Researcher: The target is a DinB family protein from Xanthocytophaga.

Target sequence: MEKVIDVIKTSRRNFIKLIDGLSLDTLNEIPAGFNNNLVWHLGHLVASQQILCYQFANQKPLIEEKYILKYKNGTKPEAYIDQEEFDILKNYFTTLIDQLEKDLSTNLFDNYNSYVSPTYGIEIRNITDVVKYVSFHEGFHLGYATAIRRLVRK

Starting minibinder sequence: MRPTPEERRAQLEAIRAAMASAYQYFQALFNDDDDDDSALGKLFEPLLPLMEGDDADEKARKFFKFLGINISDDFFRDQ

Predicted complex (target, then binder):
């Protein structure tokens, strides 16, 4: 478990390095032909980790519901994201893995709902399985965001 | 609206980069883990060739929906 948490933290540290120094205009830019931008990937990683780890364990997410609805699967950028929201998302992004690590030592996730991938039949049966899946998901979006960064204003 | 050839190429590059990055971070979990890690590894190991062959696009589309990436169905039909 410690190893998986360290992988997730490393991926998030690299994501922060990727966007460090970029303007809000750049973070909001949707490259031609795409349906998303760098700030959406940040919010999506925040929301997805909370949904997968907390909501599927019948626990209230640790972020405001509006960010769940704005950044969950199937969403896309619909409005310009200002500095206040970016700062909130970045604070969640950099702190909530530490909170997950603390919560993993408790009974919080004992009632985890099984999740089966409809495409590949992979069962995510407990919090240990989902945290491993989160590491893959974090790496995926980091790679995608890296490609977007090459297309947006520098 | 249909992407231009250049836009489609950029989207394919983003997908390839995402898969390579995902595999790299996920692979760091292998070696000392139990059978559950083996099951997840089996899912992701075949995905590296998905950028090749005709059947690969359909499997990639389904997998990216599972990961929360909104990719237009037209993205895969321009072949």
């Amino acid at each position: 478990m410690e190893k998986v948490i360290d992988v997730i933290k490393t991926s998030r540290r690299n994501f922060i390095k990727l966007i460090d120094g970029l303007s809000l205009d750049t973070l909001n830019e949707i490259p031609a032909g795409f349906n998303n931008n760098l700030v959406w990937h940040l919010g999506h990683l925040v929301a997805s980790q909370q949904i997968l780890c907390y909501q599927f364990a019948n626990q209230k997410p640790l972020i405001e519901e509006k960010y769940i609805l704005k950044y969950k699967n199937g969403t896309k950028p619909e409005a310009y994201i200002d500095q206040e929201e970016f700062d909130i998302l970045k604070n969640y992004f950099t702190t909530l893995i530490d909170q997950l690590e603390k919560d993993l030592s408790t009974n919080l996730f004992d009632n985890y709902n099984s999740y089966v991938s409809p495409t590949y039949g992979i069962e995510i049966r407990n919090i240990t399985d989902v945290v491993k899946y989160v590491s893959f998901h974090e790496g995926f979006h980091l790679g995608y965001a890296t490609a977007i960064r090459r297309l947006v204003r520098k | 609206m249909r992407p231009t050839p250049e836009e489609r190429r950029a989207q394919l590059e983003a997908i390839r980069a995402a898969m390579a990055s995902a595999y790299q971070y996920f692979q760091a979990l292998f070696n000392d883990d139990d059978d559950d890690d083996s099951a997840l590894g089996k899912l992701f190991e075949p995905l590296l060739p998905l950028m090749e062959g005709d059947d690969a696009d359909e499997k990639a589309r389904k997998f990216f929906k599972f990961l929360g990436i909104n990719i237009s169905d037209d993205f895969f039909r321009d072949q």

Modeller: Every structure and binding outcome here comes from prediction, and none is measured.

Researcher: What does I69V do, in the loop after the binder's third helix?

Modeller: It is predicted to be neutral, so the starting design remains the running best. Ile69 lies against the target's Phe140, His141 and Tyr144, while valine, one carbon smaller, reaches only Phe140. The extra reach seems to matter little here.

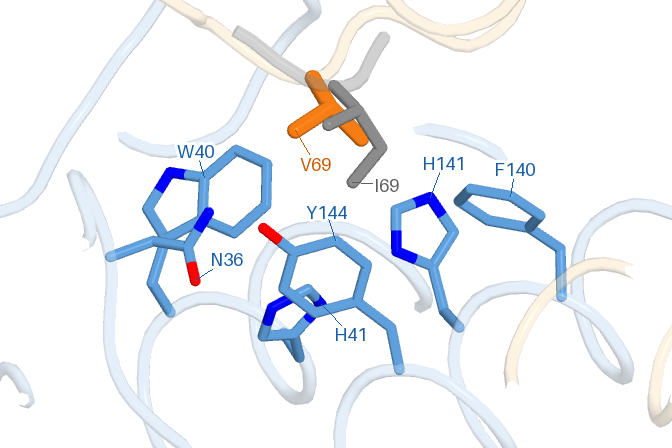
I69V near target Phe140, His141 and Tyr144, with the old side chain gray, the new one orange and target residues blue. Each close-up shows one of several predicted models, with close polar atoms joined by dashes; only those that persist from model to model count as bonds in the text.

Researcher: And D36N, in the loop between the first two helices?

Modeller: Predicted binding is about the same, and the swap is set aside. Asp36 has no lasting contact with the target, and the uncharged asparagine only grazes the target's Lys132.

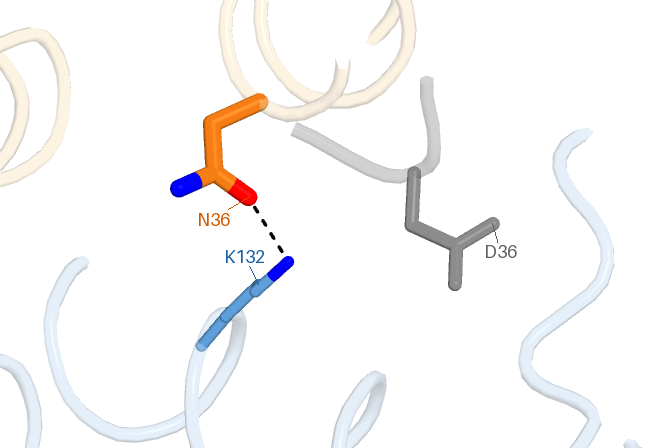
D36N beside target Lys132, with the old binder overlaid on the new pose.

Researcher: What about L67M, in the third helix?

Modeller: The modelled interaction gets stronger, making this variant the running best. Methionine keeps leucine's packing against the target's Tyr133, Phe136, His137 and Phe140. Its backbone still hydrogen-bonds to target His141 and now also to His44 and His137. A flexible, unbranched side chain may let the backbone settle better among these rings.

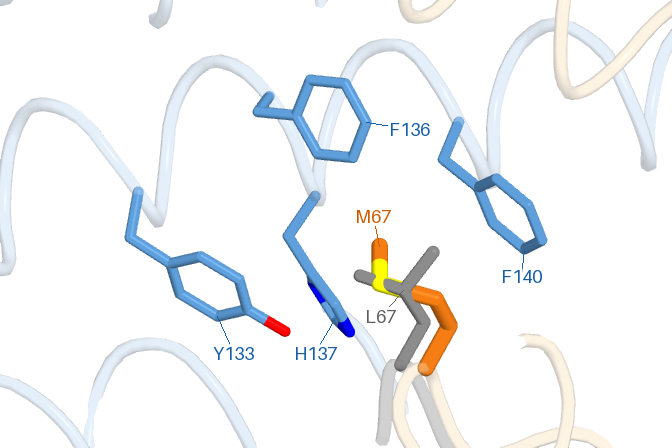
L67M among target Tyr133, Phe136, His137 and Phe140.

Researcher: How does M67W fare at that same position?

Modeller: It is predicted to destabilize the complex, so methionine stays. Tryptophan touches only the target's Tyr133 and loses the backbone hydrogen bonds to the histidines. The binder's Phe63 also comes away from target Tyr120 and Phe136. The rigid double ring is probably too bulky for this site.

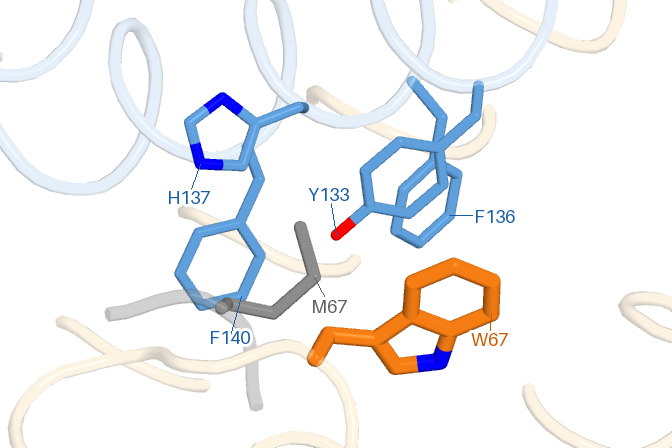
M67W with target Tyr133, Phe136, His137 and Phe140.

Researcher: Suppose we combine A18V+L29D+N70S.

Modeller: Predicted binding is much weaker, and none of these swaps is kept. The variant has no reliable pose, so only the old contacts offer clues. In the first helix, Ala18 sits against target Phe140 and Tyr144, and Leu29 against Val4, Val7 and Lys132. In the loop, Asn70 makes a backbone hydrogen bond to target Asn35. Crowding at 18 or a charge beside the valines could be costly, but the effects cannot be separated.

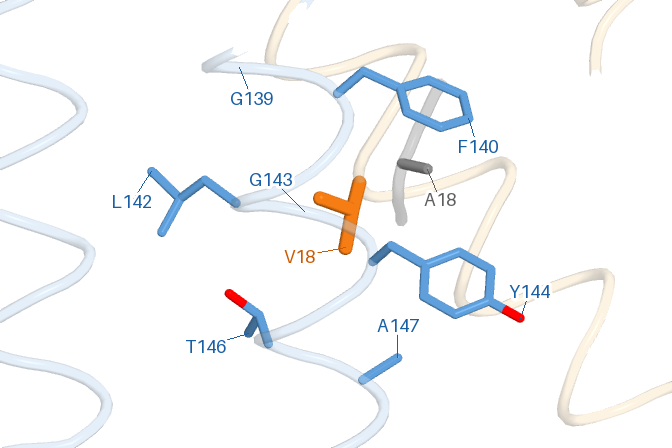
A18V near target Phe140, Gly143 and Tyr144, with the variant overlaid on the earlier pose.

Researcher: What happens with Q11F+A18I, both in the first helix?

Modeller: The pair is predicted to weaken binding and is dropped. Gln11 hydrogen-bonds to the backbone of target Gly33 and packs against Phe34. Phenylalanine cannot make that bond, though it adds target Tyr144 and Ala147 as partners. Ile18 meets target Gly143 instead of Phe140 and Tyr144. The binder shifts, and its Glu7 and Ala10 lose contact with the target's Ala32 to Phe34 loop. The added bulk may displace the helix.

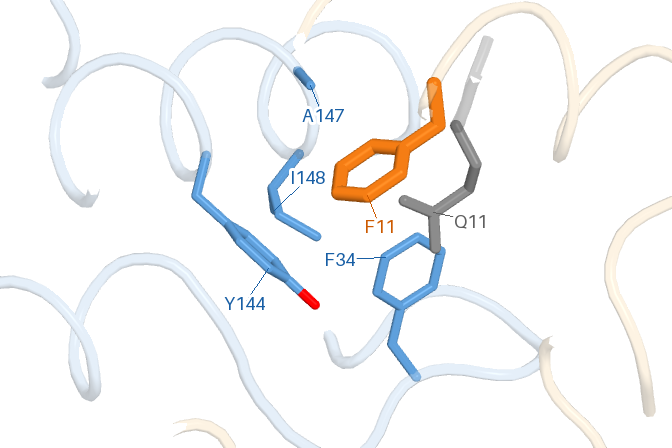
Q11F near target Phe34, Tyr144 and Ala147, with the old binder overlaid on the new pose.

Researcher: And A18V+N70S, leaving Leu29 alone?

Modeller: This is predicted to be strongly deleterious, and the running best stands. Again no dependable pose emerges, so the aspartate at 29 is not needed for the damage. Branched valine may fit poorly where Ala18 meets the target's aromatic rings, but the serine could also be responsible.

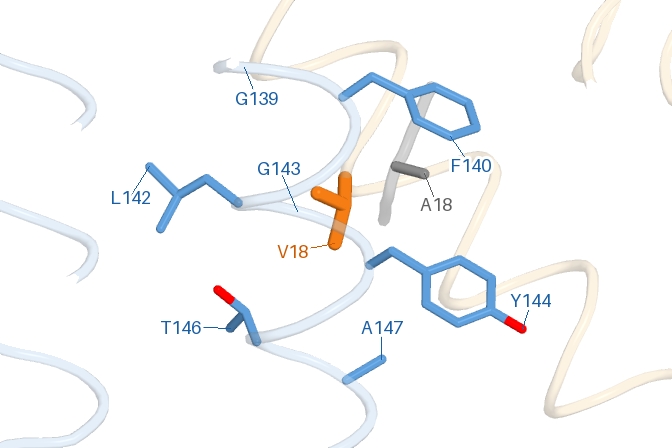
A18V beside target Phe140, Gly143 and Tyr144, with the variant placed on the earlier pose.

Researcher: What does F44V do in the second helix?

Modeller: It leaves the modelled interaction essentially unchanged and is not adopted. Phe44 rests on target Tyr133 and Phe136, whereas valine makes no persistent contact. The ring seems dispensable, perhaps because the binder's Met67 also covers both residues.

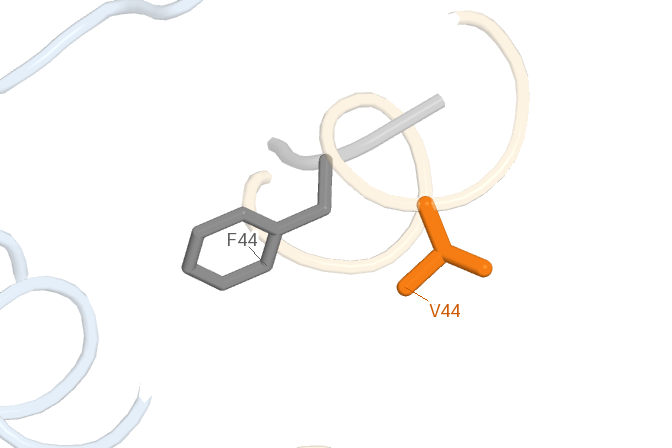
F44V with the old binder overlaid on the new pose and no target residue close enough to draw.

Researcher: How about Q11I+L40W+M67N?

Modeller: Together they are predicted to be neutral, so the running best is unchanged. Ile11 keeps target Phe34 but gives up the hydrogen bond to Gly33. In the second helix, Leu40 touches only target Lys132, while tryptophan also spreads over Ile122, Ile124, Asp129 and Tyr133. Asn67 loses target Phe136 and the backbone bond to His44, but hydrogen-bonds to Tyr133. Gains and losses may cancel.

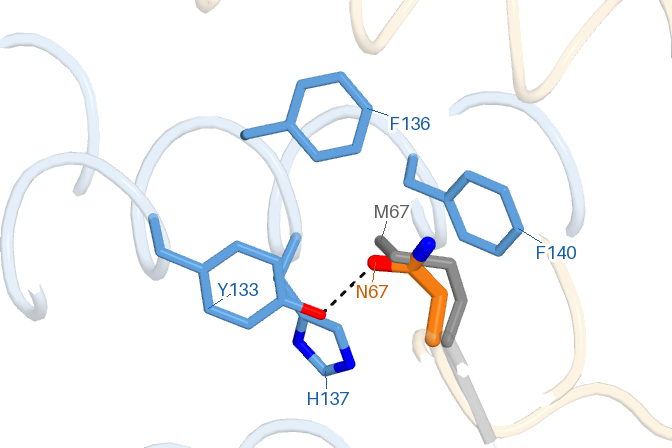
M67N among target Tyr133, Phe136, His137 and Phe140.

Researcher: What about S21G, in the first helix?

Modeller: Predicted binding hardly moves, and serine stays. Its hydrogen bond to the backbone of target Gly139 disappears, and glycine just brushes Gly139 and Phe140. Elsewhere, the binder's Leu43 gains contact with target Phe136. The serine's bond appears expendable.

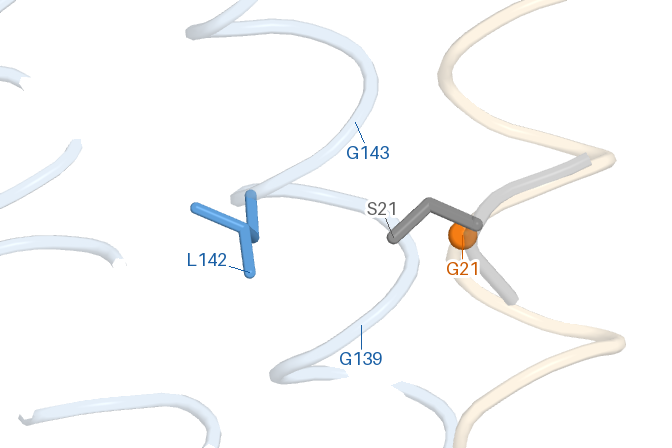
S21G facing target Gly139, Leu142 and Gly143.

Researcher: What comes of E7F+F66W+M67R?

Modeller: The modelled interaction gets far weaker, and the variant is discarded. No trustworthy pose is found. In the running best, Glu7 in the first helix touches target Ala32 and Gly33, and Phe66 in the third nestles among target Tyr115, Ser117, Tyr120, Ile122 and Tyr133. A larger ring there, or arginine's charge in methionine's aromatic site, could be disruptive, but no single swap can be blamed.

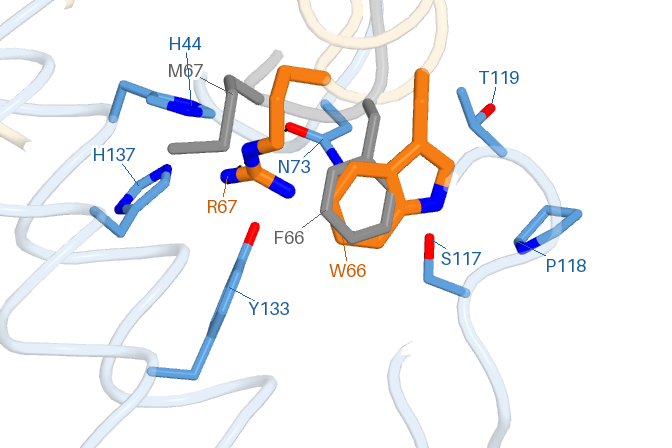
M67R and F66W near target His44, Asn73, Ser117, Tyr133 and His137.

Researcher: And L29A+I69V?

Modeller: This pair is predicted to stabilize the complex and becomes the running best. Ala29 keeps target Val4 and Val7 but leaves Lys132, which the binder's Phe30 now meets. Phe30 also gains a backbone hydrogen bond to target Lys3. Val69 retains Tyr144 while losing Trp40, Phe140 and His141 on the target. Trimming Leu29 may let the helix end reseat, but I69V's earlier neutral result comes from a different background, so the credit stays with the pair.

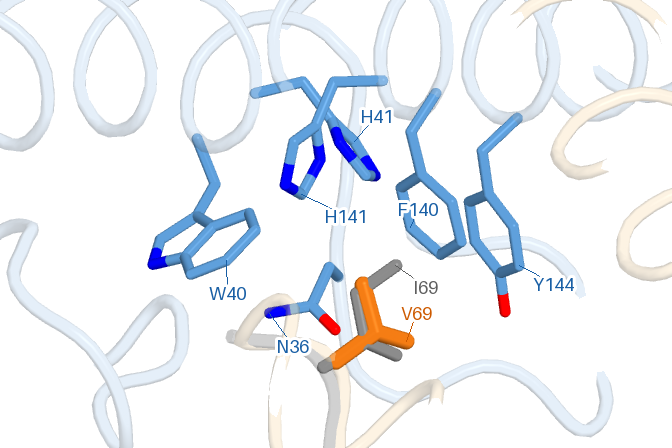
I69V near target Trp40, Phe140, His141 and Tyr144.

Researcher: What does S21G do on this background?

Modeller: Here it is predicted to be beneficial, and it joins the running best. Once more the hydrogen bond to target Gly139 is lost, leaving only slight contact with Gly139 and Phe140. This time the binder's Ala28 gains target Val7, and its Phe66 regains Tyr115. Removing the side chain may allow a closer fit, though the local contacts do not explain why the outcome differs from before.

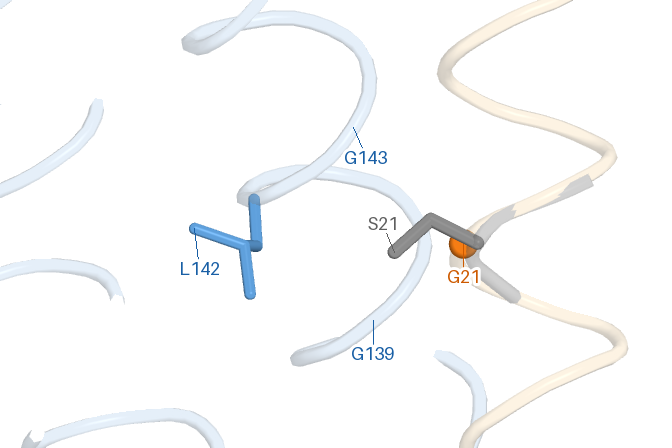
S21G opposite target Gly139, Leu142 and Gly143.

Researcher: How does A28L+A39V+P46A fare?

Modeller: Predicted binding is much stronger, and all three swaps enter the running best. Leu28, in the first helix, touches target Val7 as alanine does. In the second helix, Ala39 meets target Ile122 and Glu123, whereas valine packs against Ile122, Ile124, Asp129 and Tyr133, a largely nonpolar patch suited to its branched side chain. Ala46 reaches target Tyr120, where proline has no stable contact, and may also regularize the helix. The binder's Asp34 gains target Lys132, and its Lys42 gains Gly121 and Ile122. This variant alone cannot apportion the credit.

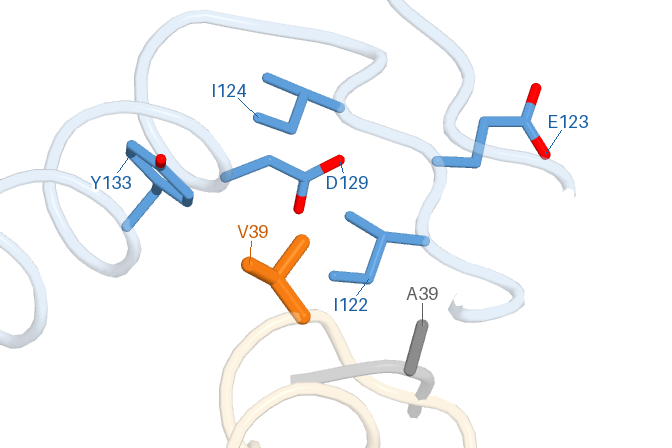
A39V among target Ile122, Ile124, Asp129 and Tyr133, with the old binder overlaid on the new pose.

Researcher: What about Q11L+Y25N, in the first helix?

Modeller: It is predicted to destabilize the complex severely, so neither swap is kept. Gln11 now hydrogen-bonds to target Tyr144 as well as Gly33, and leucine trades those bonds and the Phe34 contact for packing on Tyr144 and Ala147. Tyr25 spans target Val7, Ser11, Gly139 and Leu142 and hydrogen-bonds to Asn14. Asparagine keeps none of this, and the pose moves. Losing the tyrosine is a plausible main cause, though it is not isolated.

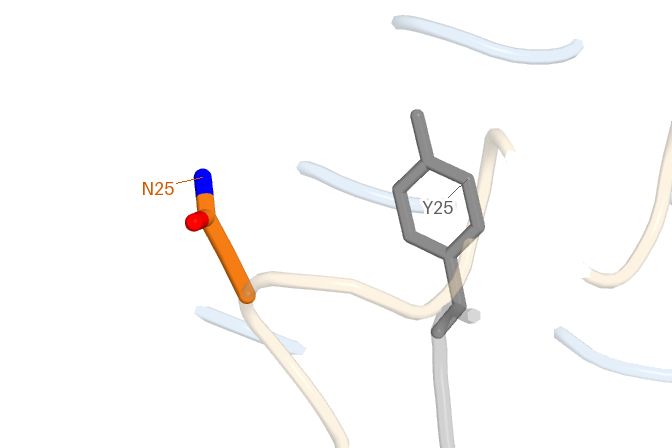
Y25N with the old binder overlaid on the new pose and no target residue near enough to draw.

Researcher: And V39A by itself?

Modeller: That reversal is predicted to weaken binding greatly, so valine stays. Alanine has no consistent contact with the target's Ile122, Ile124, Asp129 or Tyr133. The binder's Asp34 and Lys42 also lose target Lys132 and Ile122, respectively. This isolates Val39 as important, probably because filling that patch steadies the surrounding interface.

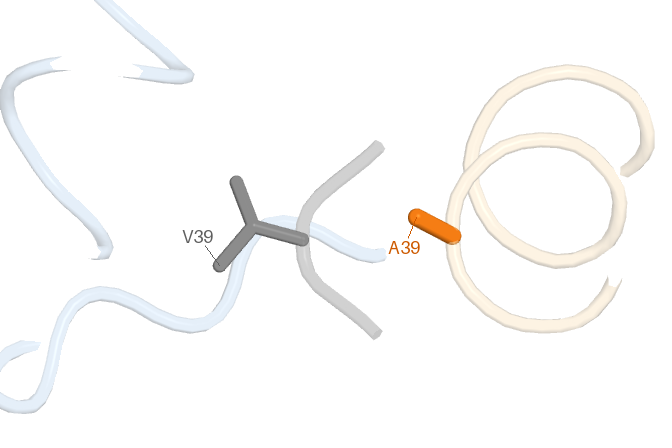
V39A with the old binder overlaid on the new pose and no target residue within drawing range.

Researcher: Which design is best overall?

Modeller: The one carrying S21G+L28 in place of Ala28, along with the other retained swaps, or in full S21G+A28L+L29A+A39V+P46A+L67M+I69V. Its interface is confidently modelled, and its predicted binding is far stronger than the starting design's.

Final sequence: MRPTPEERRAQLEAIRAAMAGAYQYFQLAFNDDDDDDSVLGKLFEALLPLMEGDDADEKARKFFKFMGVNISDDFFRDQ

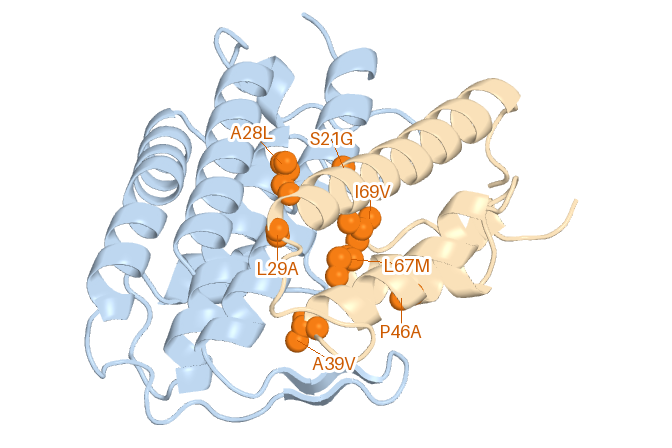
The final complex, with the target pale blue, the binder pale orange and side chains that differ from the start as orange spheres.

Researcher: What does this target want from a binder?

Modeller: The predictions favor nonpolar side chains sized to its aromatic surface. The clearest cases are the binder's Val39, against target Ile122, Ile124 and Tyr133, and its flexible Met67, among target Tyr133, Phe136, His137 and Phe140, with backbone hydrogen bonds to the histidines. On less direct evidence, they favor keeping the binder's Phe63 and Phe66 beside target Tyr120, Tyr25 for both packing and hydrogen bonding, and polar Gln11 by target Gly33. Small residues appear to suit binder positions 18, 21 and 29, although glycine at 21 helps in only one background. The swaps at 36 and 44 make little difference.

The predictions argue against tryptophan at 67 and alanine at 39. From combined swaps only, they also discourage branched residues at 18, serine at 70, shrinking Tyr25, and pairing tryptophan at 66 with arginine at 67.